# Side-chain replacements in a minibinder against a Canna indica terpene synthase domain

The target is the terpene synthase metal-binding domain-containing protein of Canna indica.

Target sequence: MQRLQTRWFIEACHMNSIVNPLLLEFAKLDFNMLQDIHKKELSDLSRWWTNLGLPQKLPFFRDRLTENYLWSVGSAYEAEHWSFRDIQTKTNCFITMIDDVYDVHETLDELELFTDTINRWHVNAIDKLPEYMKLCFLIVFNTSNDAAYGVLMEKGLDITPHLKRAVIYTLSF

Starting minibinder: QRSFFFFRLRFLFLFFFLFALFSLLNGTDLSSDEWDDFFEDEVDDFVEENGGDPDDYEEPVERAYEIFLEFKEDFEELR

The predicted pose of the binder on its target:
């Protein structure tokens, strides 16, 4: 993967700085702009996470937002991949939350009902779930649909079936 | 209770699927052979960084690619 190539290039240019100082300065400006983009993205994601209200309502869900975001930067750091980083970070947070549900469930019957609710992918399937499972499902459902709506508006294509299938497949492990 | 290994598999699967999906949406036009090479290279990088047996990652990567190809067909039918 082409991760951190700008950083490596800047380091190489310092070793040859006498030869091409203009190229080095251009590389530094590009690296700094990219860092500003990443900082803004993390700030927006941090606000999104806080607005979910989970730390106040259900503190046993671990907050792994920053770690998941850094994973997404390591996977695709380029400015053009901002939408991928946004949804990848949120999805990895959801997978972390689903694992927490599977670790803390009180009965197998409740866990089977949670899994079935995800497979049905409808809000009217949540009535019998414990509150923490309802919140987990609603966050996954609403955030996935918001991402799909953005793609629909920009590109005219509905990715909801593909996102749903991907999320459901993660339950098969 | 899910192991750390299965958590890594889900991350790998979602990475491949979402990255390929959004790359195509943003204008990337690769042949099937070029997508195959990309997926192989990313599995090799993942194993180098995280350890494990490459054979254990084969099914999640193949599934991600299958779902991506269904999307790619829909995308191409739009135009």
């Amino acid at each position: 993967m082409q991760r951190l190539q700008t950083r490596w290039f800047i380091e190489a240019c310092h070793m040859n700085s006498i030869v091409n100082p203009l190229l080095l300065e251009f590389a530094k400006l590009d690296f700094n702009m990219l860092q500003d983009i990443h900082k803004k993205e993390l700030s927006d994601l941090s606000r999104w996470w806080t607005n979910l209200g989970l730390p106040q309502k259900l503190p046993f869900f671990r907050d792994r937002l920053t770690e998941n975001y850094l994973w997404s930067v390591g996977s695709a750091y380029e400015a053009e991949h901002w939408s991928f980083r946004d949804i990848q970070t949120k999805t990895n947070c959801f997978i972390t939350m689903i694992d927490d549900v599977y670790d803390v469930h009180e009965t197998l019957d409740e866990l089977e009902l949670f899994t079935d609710t995800i497979n049905r992918w409808h809000v009217n399937a949540i009535d019998k779930l414990p509150e923490y499972m309802k919140l987990c499902f609603l966050i996954v459902f609403n955030t996935s649909n918001d991402a799909a709506y953005g793609v629909l508006m920009e590109k005219g294509l509905d990715i909801t079936p593909h996102l749903k299938r991907a999320v459901i497949y993660t339950l098969s492990f | 209770q899910r192991s750390f290994f299965f958590f890594r598999l889900r991350f790998l699967f979602l990475f491949f699927f979402l990255f390929a999906l959004f790359s195509l949406l943003n204008g990337t036009d690769l042949s099937s052979d070029e997508w195959d090479d990309f997926f192989e290279d990313e599995v090799d990088d993942f194993v180098e960084e995280n350890g494990g047996d490459p054979d254990d990652y084969e099914e999640p990567v193949e599934r991600a690619y299958e779902i991506f190809l269904e999307f790619k067909e829909d995308f191409e039918e739009l135009r």

All structures and binding changes described here are computed predictions, not measurements.

## Step 1: Phe15Leu and Asn26Tyr

Phe15Leu shrinks a binder side chain resting on target Ser75 and Phe84, while Asn26Tyr enlarges one that grazes target Glu80 and Ser83. Incorporating both is predicted to reduce affinity, so the starting design remains the current lead. The variant cannot be placed reliably; lost aromatic packing is one possible cause.

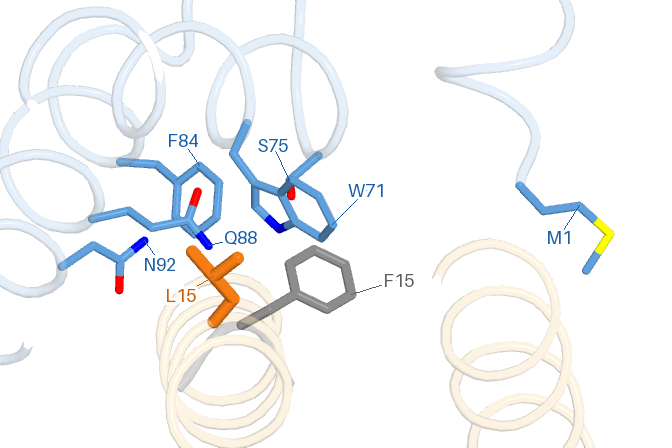
Phe15Leu, with the old side chain gray, the new one orange, and target residues including Trp71, Ser75 and Phe84 blue. Here and below, any dashes link polar atoms that lie close in one sampled model; the text counts only contacts that most of the models share.

## Step 2: Ser3His and Phe13Leu

Ser3His alters a binder position with no stable target contact, and Phe13Leu removes a ring lying against target Ala166, Tyr169 and Thr170. This variant is expected to bind far less tightly than the current lead and is dropped. No dependable arrangement emerges to show which replacement is responsible.

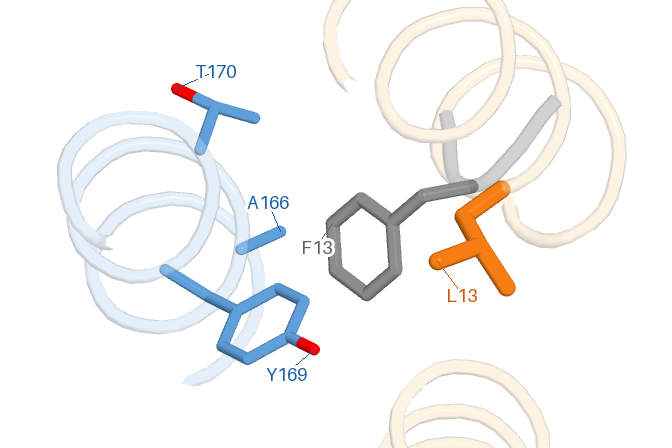
Phe13Leu, overlaid on the earlier pose beside target Ala166, Tyr169 and Thr170.

## Step 3: Leu14Tyr and Glu70Lys

Binder Leu14 sits among target Thr91, Ile95, Ala166 and Thr170, and binder Glu70 forms a salt bridge with target Arg165. With Leu14Tyr and Glu70Lys, the complex is predicted to form far less readily, and the current lead stands. The new contacts are uncertain, but tyrosine may overfill the hollow, and lysine may repel the arginine.

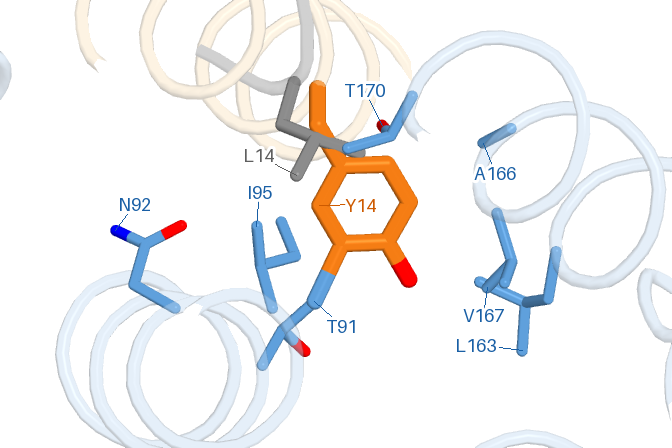
Leu14Tyr among target Thr91, Ile95, Ala166 and Thr170.

## Step 4: Leu25Gln and Glu59Asp

Binder Leu25 touches target Val151 and hydrogen-bonds through its backbone to target Lys155; binder Glu59 only brushes target Tyr169. Incorporating Leu25Gln and Glu59Asp sharply reduces predicted affinity, and neither is kept. The binding geometry is unresolved, though a polar amide plausibly suits the valine less well than leucine does.

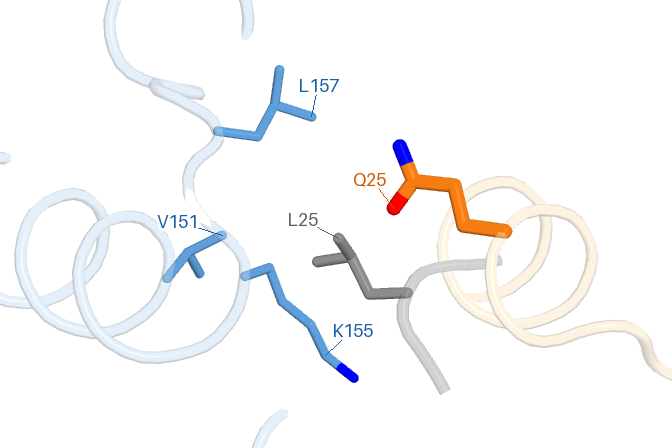
Leu25Gln, overlaid on the earlier pose near target Val151, Lys155 and Leu157.

## Step 5: Phe4Arg, Phe7Tyr, Phe11Leu and Leu14Met

In the binder's first helix, Phe4 has no lasting partner, Phe7 meets target Ile95 and Asp99, Phe11 meets target Trp71 and Asn92, and Leu14 occupies the hollow around target Thr91 and Ala166. The variant with Phe4Arg, Phe7Tyr, Phe11Leu and Leu14Met is expected to bind more tightly and becomes the current lead.

The binder shifts. Its Tyr7 hydrogen-bonds to target Thr96, its Leu11 adds target Ile95, and its Met14 keeps leucine's partners, while its Arg4 stays uninvolved. Binder Arg10 gains a hydrogen bond to the backbone of target Thr170, although binder Phe19 leaves target Ala76 and His81. The new polar bonds and adaptable aliphatic packing may both help, but no single replacement can be credited.

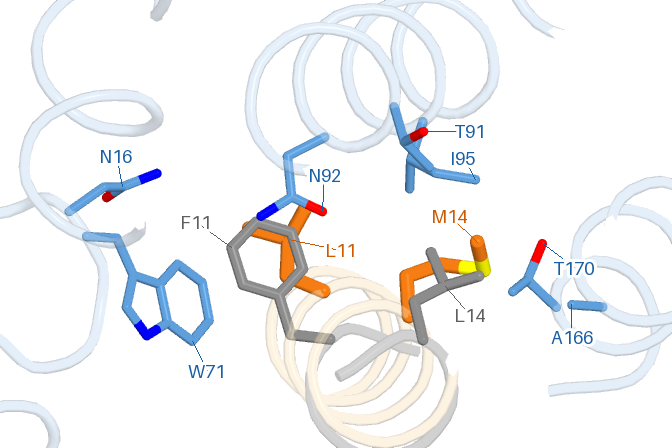
Leu14Met and Phe11Leu with target Trp71, Thr91, Asn92 and Ile95.

## Step 6: Phe17Tyr, Phe22Leu, Leu25Phe and Glu49Asp

Binder Phe17 contacts target His162, Leu163 and Ala166, and binder Phe22 covers target Ser83, Phe84 and Ile87. The binder's Leu25 now just skims target Val151, Lys155 and Leu157, and its Glu49 makes no regular contact. After Phe17Tyr, Phe22Leu, Leu25Phe and Glu49Asp, the complex is predicted to form much less readily, so the set is discarded. No trustworthy placement results; reshaping three neighbouring hydrophobic side chains may spoil their fit.

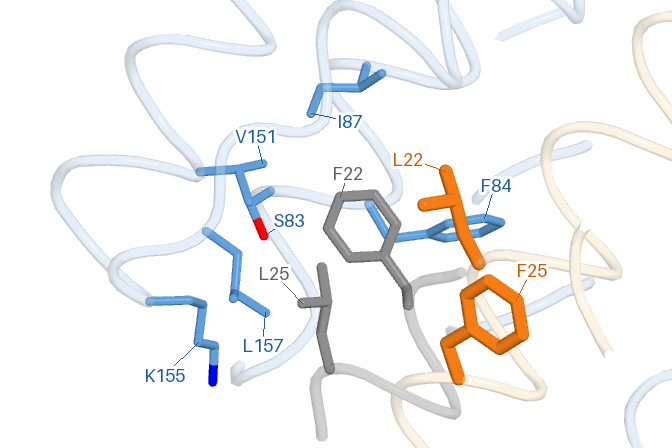
Phe22Leu and Leu25Phe, overlaid on the earlier pose against target Phe84, Ile87 and Val151.

## Step 7: Arg8Ile, Arg10Phe, Leu21Phe and Ala64Leu

Binder Arg10 forms a salt bridge with target Asp99 and hydrogen-bonds to the backbones of target Thr170 and Phe173. The binder's Leu21 touches target Ile159, its Ala64 touches target Phe173, and its Arg8 has no consistent partner. Incorporating Arg8Ile, Arg10Phe, Leu21Phe and Ala64Leu greatly lowers predicted affinity, leaving the current lead unchanged. The complex is poorly defined, but phenylalanine cannot reproduce arginine's polar bonds, and the added bulk elsewhere may cause crowding.

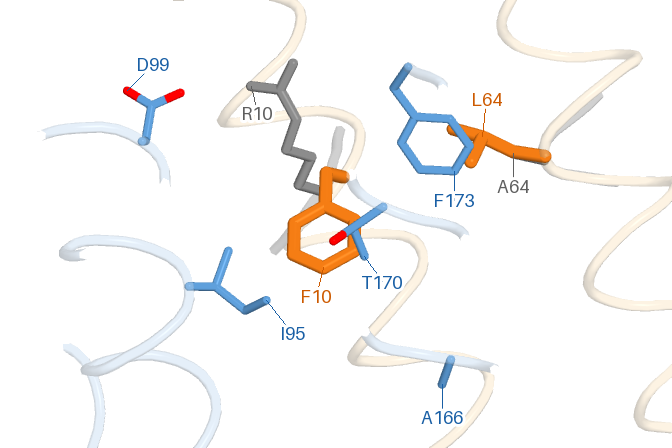
Arg10Phe and Ala64Leu, overlaid on the earlier pose near target Asp99, Thr170 and Phe173.

## Step 8: Phe13Tyr and Phe22Ile

Phe13Tyr adds a hydroxyl to the binder ring beside target Ala166, Tyr169, Thr170 and Phe173, and Phe22Ile removes the ring over target Ser83, Phe84 and Ile87. The variant is expected to bind far less tightly and is set aside. Its contacts cannot be read with confidence, though branched isoleucine may cover that patch less well than a flat ring.

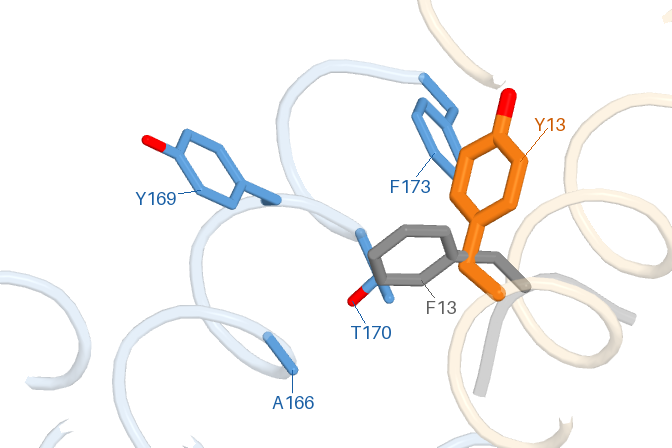
Phe13Tyr, overlaid on the earlier pose beside target Ala166, Tyr169, Thr170 and Phe173.

## Step 9: Arg8Leu and Leu18Tyr

Binder Arg8 lacks a stable target contact, whereas binder Leu18 nestles among target Phe84, Ile87, Gln88 and Thr91. If the binder undergoes Arg8Leu and Leu18Tyr, its complex is predicted to form far less readily, so the current lead stays.

Binder Tyr18 hydrogen-bonds to the side chain and backbone of target Asn92 but loses target Ile87. The binder moves, parting its Phe15 from target Trp71 and its Phe19 from target Phe84. The new bonds apparently do not repay the disturbed packing.

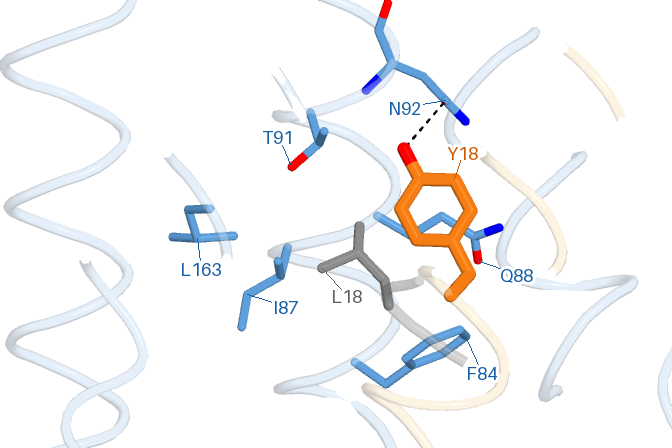
Leu18Tyr among target Phe84, Ile87, Gln88 and Asn92.

## Step 10: Phe13Leu and Phe46Met

Phe13Leu trims the binder side chain facing target Ala166, Tyr169, Thr170 and Phe173, and Phe46Met changes a second-helix position currently without a firm target contact. Incorporating both is predicted to boost affinity, and the variant becomes the current lead.

Binder Leu13 only grazes target Thr170 and Phe173. As the binder resettles, its Tyr7, Arg63 and Glu70 gain packing against target Ile95, Phe173 and Tyr169, respectively, while its Arg10 loses the salt bridge and its Leu11 leaves target Trp71. The smaller residue may let the third helix approach. Since Phe13Leu also appears in step 2, its companion replacement or the surrounding design evidently matters.

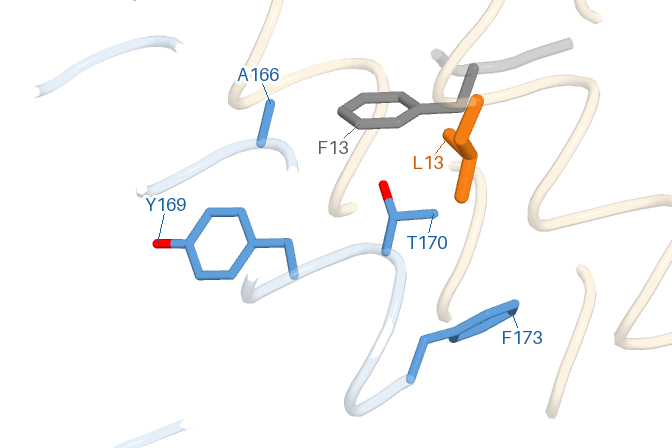
Phe13Leu beside target Ala166, Tyr169, Thr170 and Phe173.

## Step 11: Tyr7Trp and Arg63Tyr

Binder Tyr7 lies against target Ile95, Thr96 and Asp99, hydrogen-bonding to the threonine, and binder Arg63 leans on target Phe173. The variant with Tyr7Trp and Arg63Tyr is expected to bind much less tightly and is not retained. No clear binding mode appears; either new ring could be too bulky for its site.

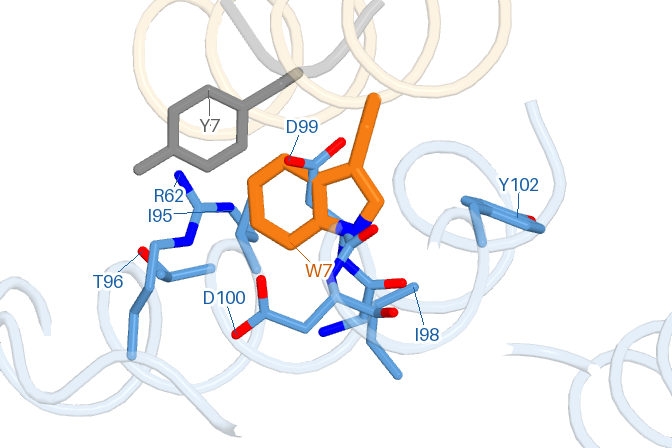
Tyr7Trp, overlaid on the earlier pose near target Ile95, Thr96 and Asp99.

## Step 12: Tyr7Phe and Thr28Glu

Tyr7Phe removes the binder hydroxyl that bonds to target Thr96, and Thr28Glu charges a loop position with no regular target partner. The complex is predicted to form about as readily, and the current lead is kept. Binder Phe7 still meets target Ile95, Thr96 and Asp99, suggesting that the ring matters more than the hydrogen bond.

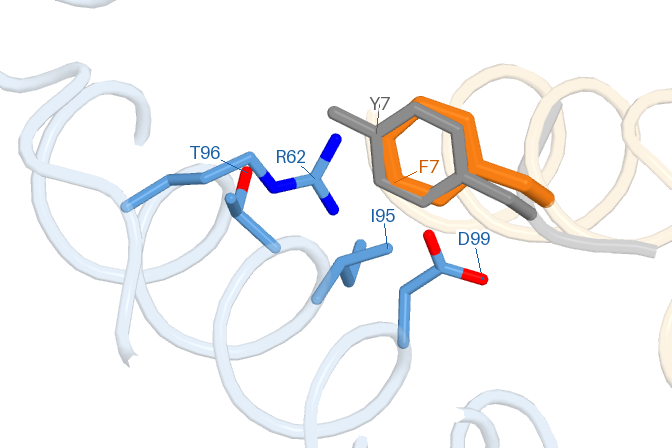
Tyr7Phe against target Ile95, Thr96 and Asp99.

## Step 13: Phe22Leu and Phe38Glu

Binder Phe22 covers target Ser83, Phe84 and Ile87, while binder Phe38 has no persistent target contact. Incorporating Phe22Leu and Phe38Glu steeply reduces predicted affinity, and both are dropped. The variant has no reliable placement. Its result echoes steps 6 and 8 in pointing to a need for the ring at binder position 22, although glutamate might also unsettle the binder's fold.

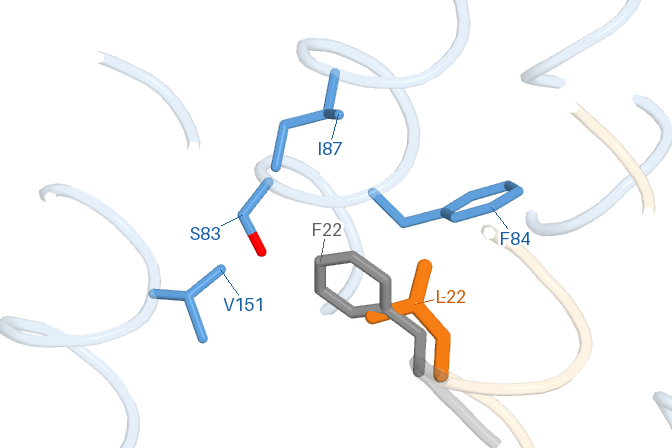
Phe22Leu, overlaid on the earlier pose against target Ser83, Phe84 and Ile87.

## Step 14: Asp74Gly and Phe75Val

In the binder's third helix, Asp74Gly removes a salt bridge to target Arg165, and Phe75Val shrinks a side chain now without a steady target partner. This variant is expected to bind more tightly and takes over as the current lead.

The backbone of binder Gly74 hydrogen-bonds to target His162, which binder Val75 lightly touches. The binder shifts: its Arg10 regains the salt bridge to target Asp99, its Leu21 reaches target His162, and its Phe17 trades that histidine for target Tyr169, while some contacts with target Thr170 disappear. Smaller side chains may allow closer seating against the histidine.

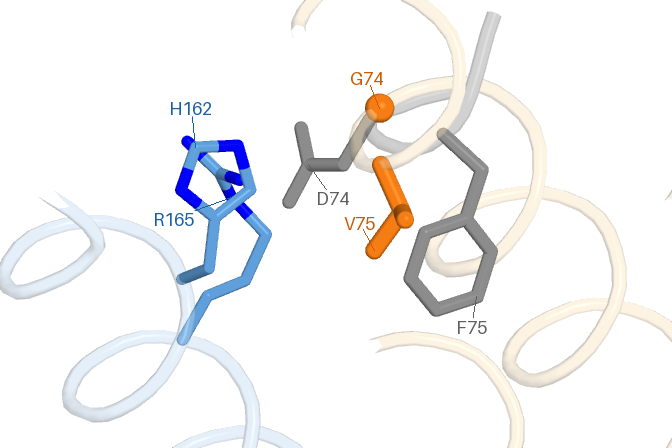
Asp74Gly and Phe75Val near target His162 and Arg165.

## Step 15: Phe15Ala and Leu18Glu

Binder Phe15 spans target Trp71, Ser75, Phe84 and Gln88, and binder Leu18 meets target Phe84, Ile87, Gln88 and Thr91. With Phe15Ala and Leu18Glu, the complex is predicted to form far less readily, and the pair is rejected. Binder Ala15 retains only target Trp71; binder Glu18 hydrogen-bonds to target Gln88 but loses target Ile87 and Thr91. Reduced packing and the cost of burying a charge are likely causes.

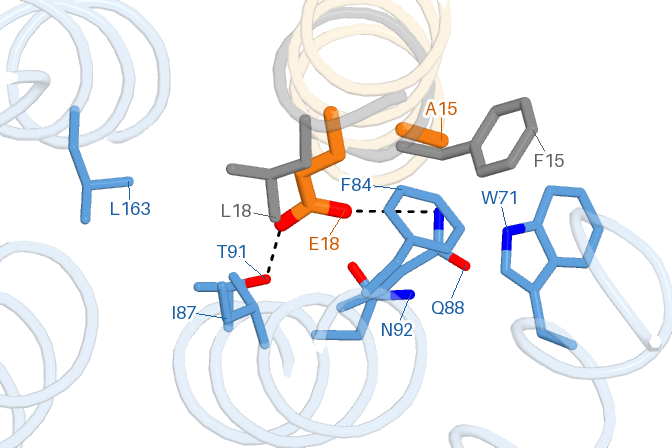
Leu18Glu and Phe15Ala with target Trp71, Phe84, Ile87 and Gln88.

## Step 16: Arg8Leu and Lys72Arg

Arg8Leu and Lys72Arg alter binder positions that make no lasting contact with the target. Incorporating them is predicted to raise affinity, and both enter the current lead. Neither new side chain engages the target steadily, although binder Leu11 gains packing with target Trp71, and binder Glu70 with target Tyr169. Direct contacts do not explain the gain, but it suggests that Leu18Tyr is the more damaging replacement in step 9.

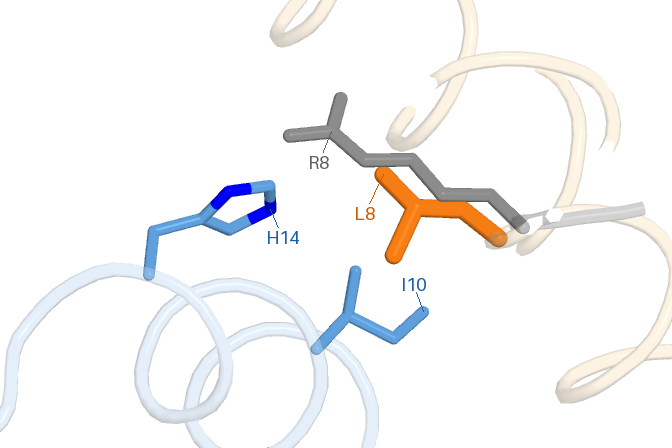
Arg8Leu with target Ile10 and His14.

## Step 17: Ser3His and Asn26Asp

Binder Ser3 has no stable target partner, and binder Asn26 brushes target His81 and Lys155. The variant with Ser3His and Asn26Asp is expected to bind far less tightly and is discarded.

Binder Asp26 hydrogen-bonds to target His81, and binder His3 stays unengaged. The binder shifts, and its Phe17, Leu21 and Phe22 lose target Tyr169, His162 and Val151, respectively. That lost packing may outweigh the new bond, though Ser3His, shared with step 2, could also be responsible.

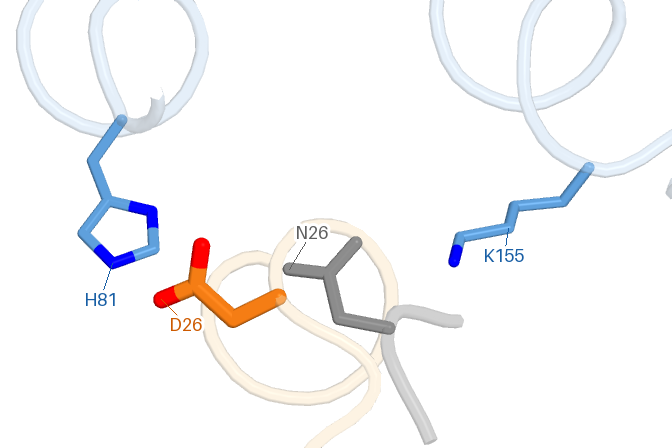
Asn26Asp near target His81 and Lys155.

## The accumulated replacements

The best design overall comes from step 16 and is predicted to bind far better than the start. It carries Phe4Arg, Phe7Tyr, Arg8Leu, Phe11Leu, Phe13Leu, Leu14Met, Phe46Met, Lys72Arg, Asp74Gly and Phe75Val.

Final sequence: QRSRFFYLLRLLLMFFFLFALFSLLNGTDLSSDEWDDFFEDEVDDMVEENGGDPDDYEEPVERAYEIFLEFREGVEELR

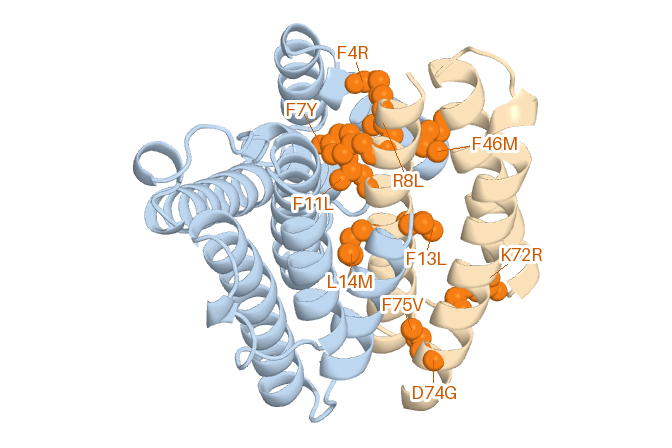
The final complex, with the target pale blue, the binder pale orange, and side chains that differ from the start as orange spheres.

The predictions favor a largely hydrophobic first helix with closely matched side-chain sizes. Binder position 7 takes phenylalanine or tyrosine beside target Thr96, and position 10 suits arginine, pairing with target Asp99. The binder's aliphatic Leu11, Met14 and Leu18 follow the target helix from Phe84 to Ile95, its aromatic Phe15 and Phe22 flank target Phe84, and its Leu21 and Leu25 cover the surface around target Ile159. The binder's Phe17 and its third-helix Arg63, Ile67, Glu70 and Phe71 engage the target stretch from His162 to Phe173, an arrangement that appears to accommodate smaller residues at binder positions 13, 74 and 75.

Because the replacements come in groups, the cautions remain inferences. The predictions disfavor variants that remove the binder's rings at 15 or 22 or its arginine at 10, or that introduce tryptophan at 7, tyrosine at 14 or 18, charge at 18, or histidine at 3. Above all, they favor preserving hydrophobic packing over gaining a hydrogen bond at its expense.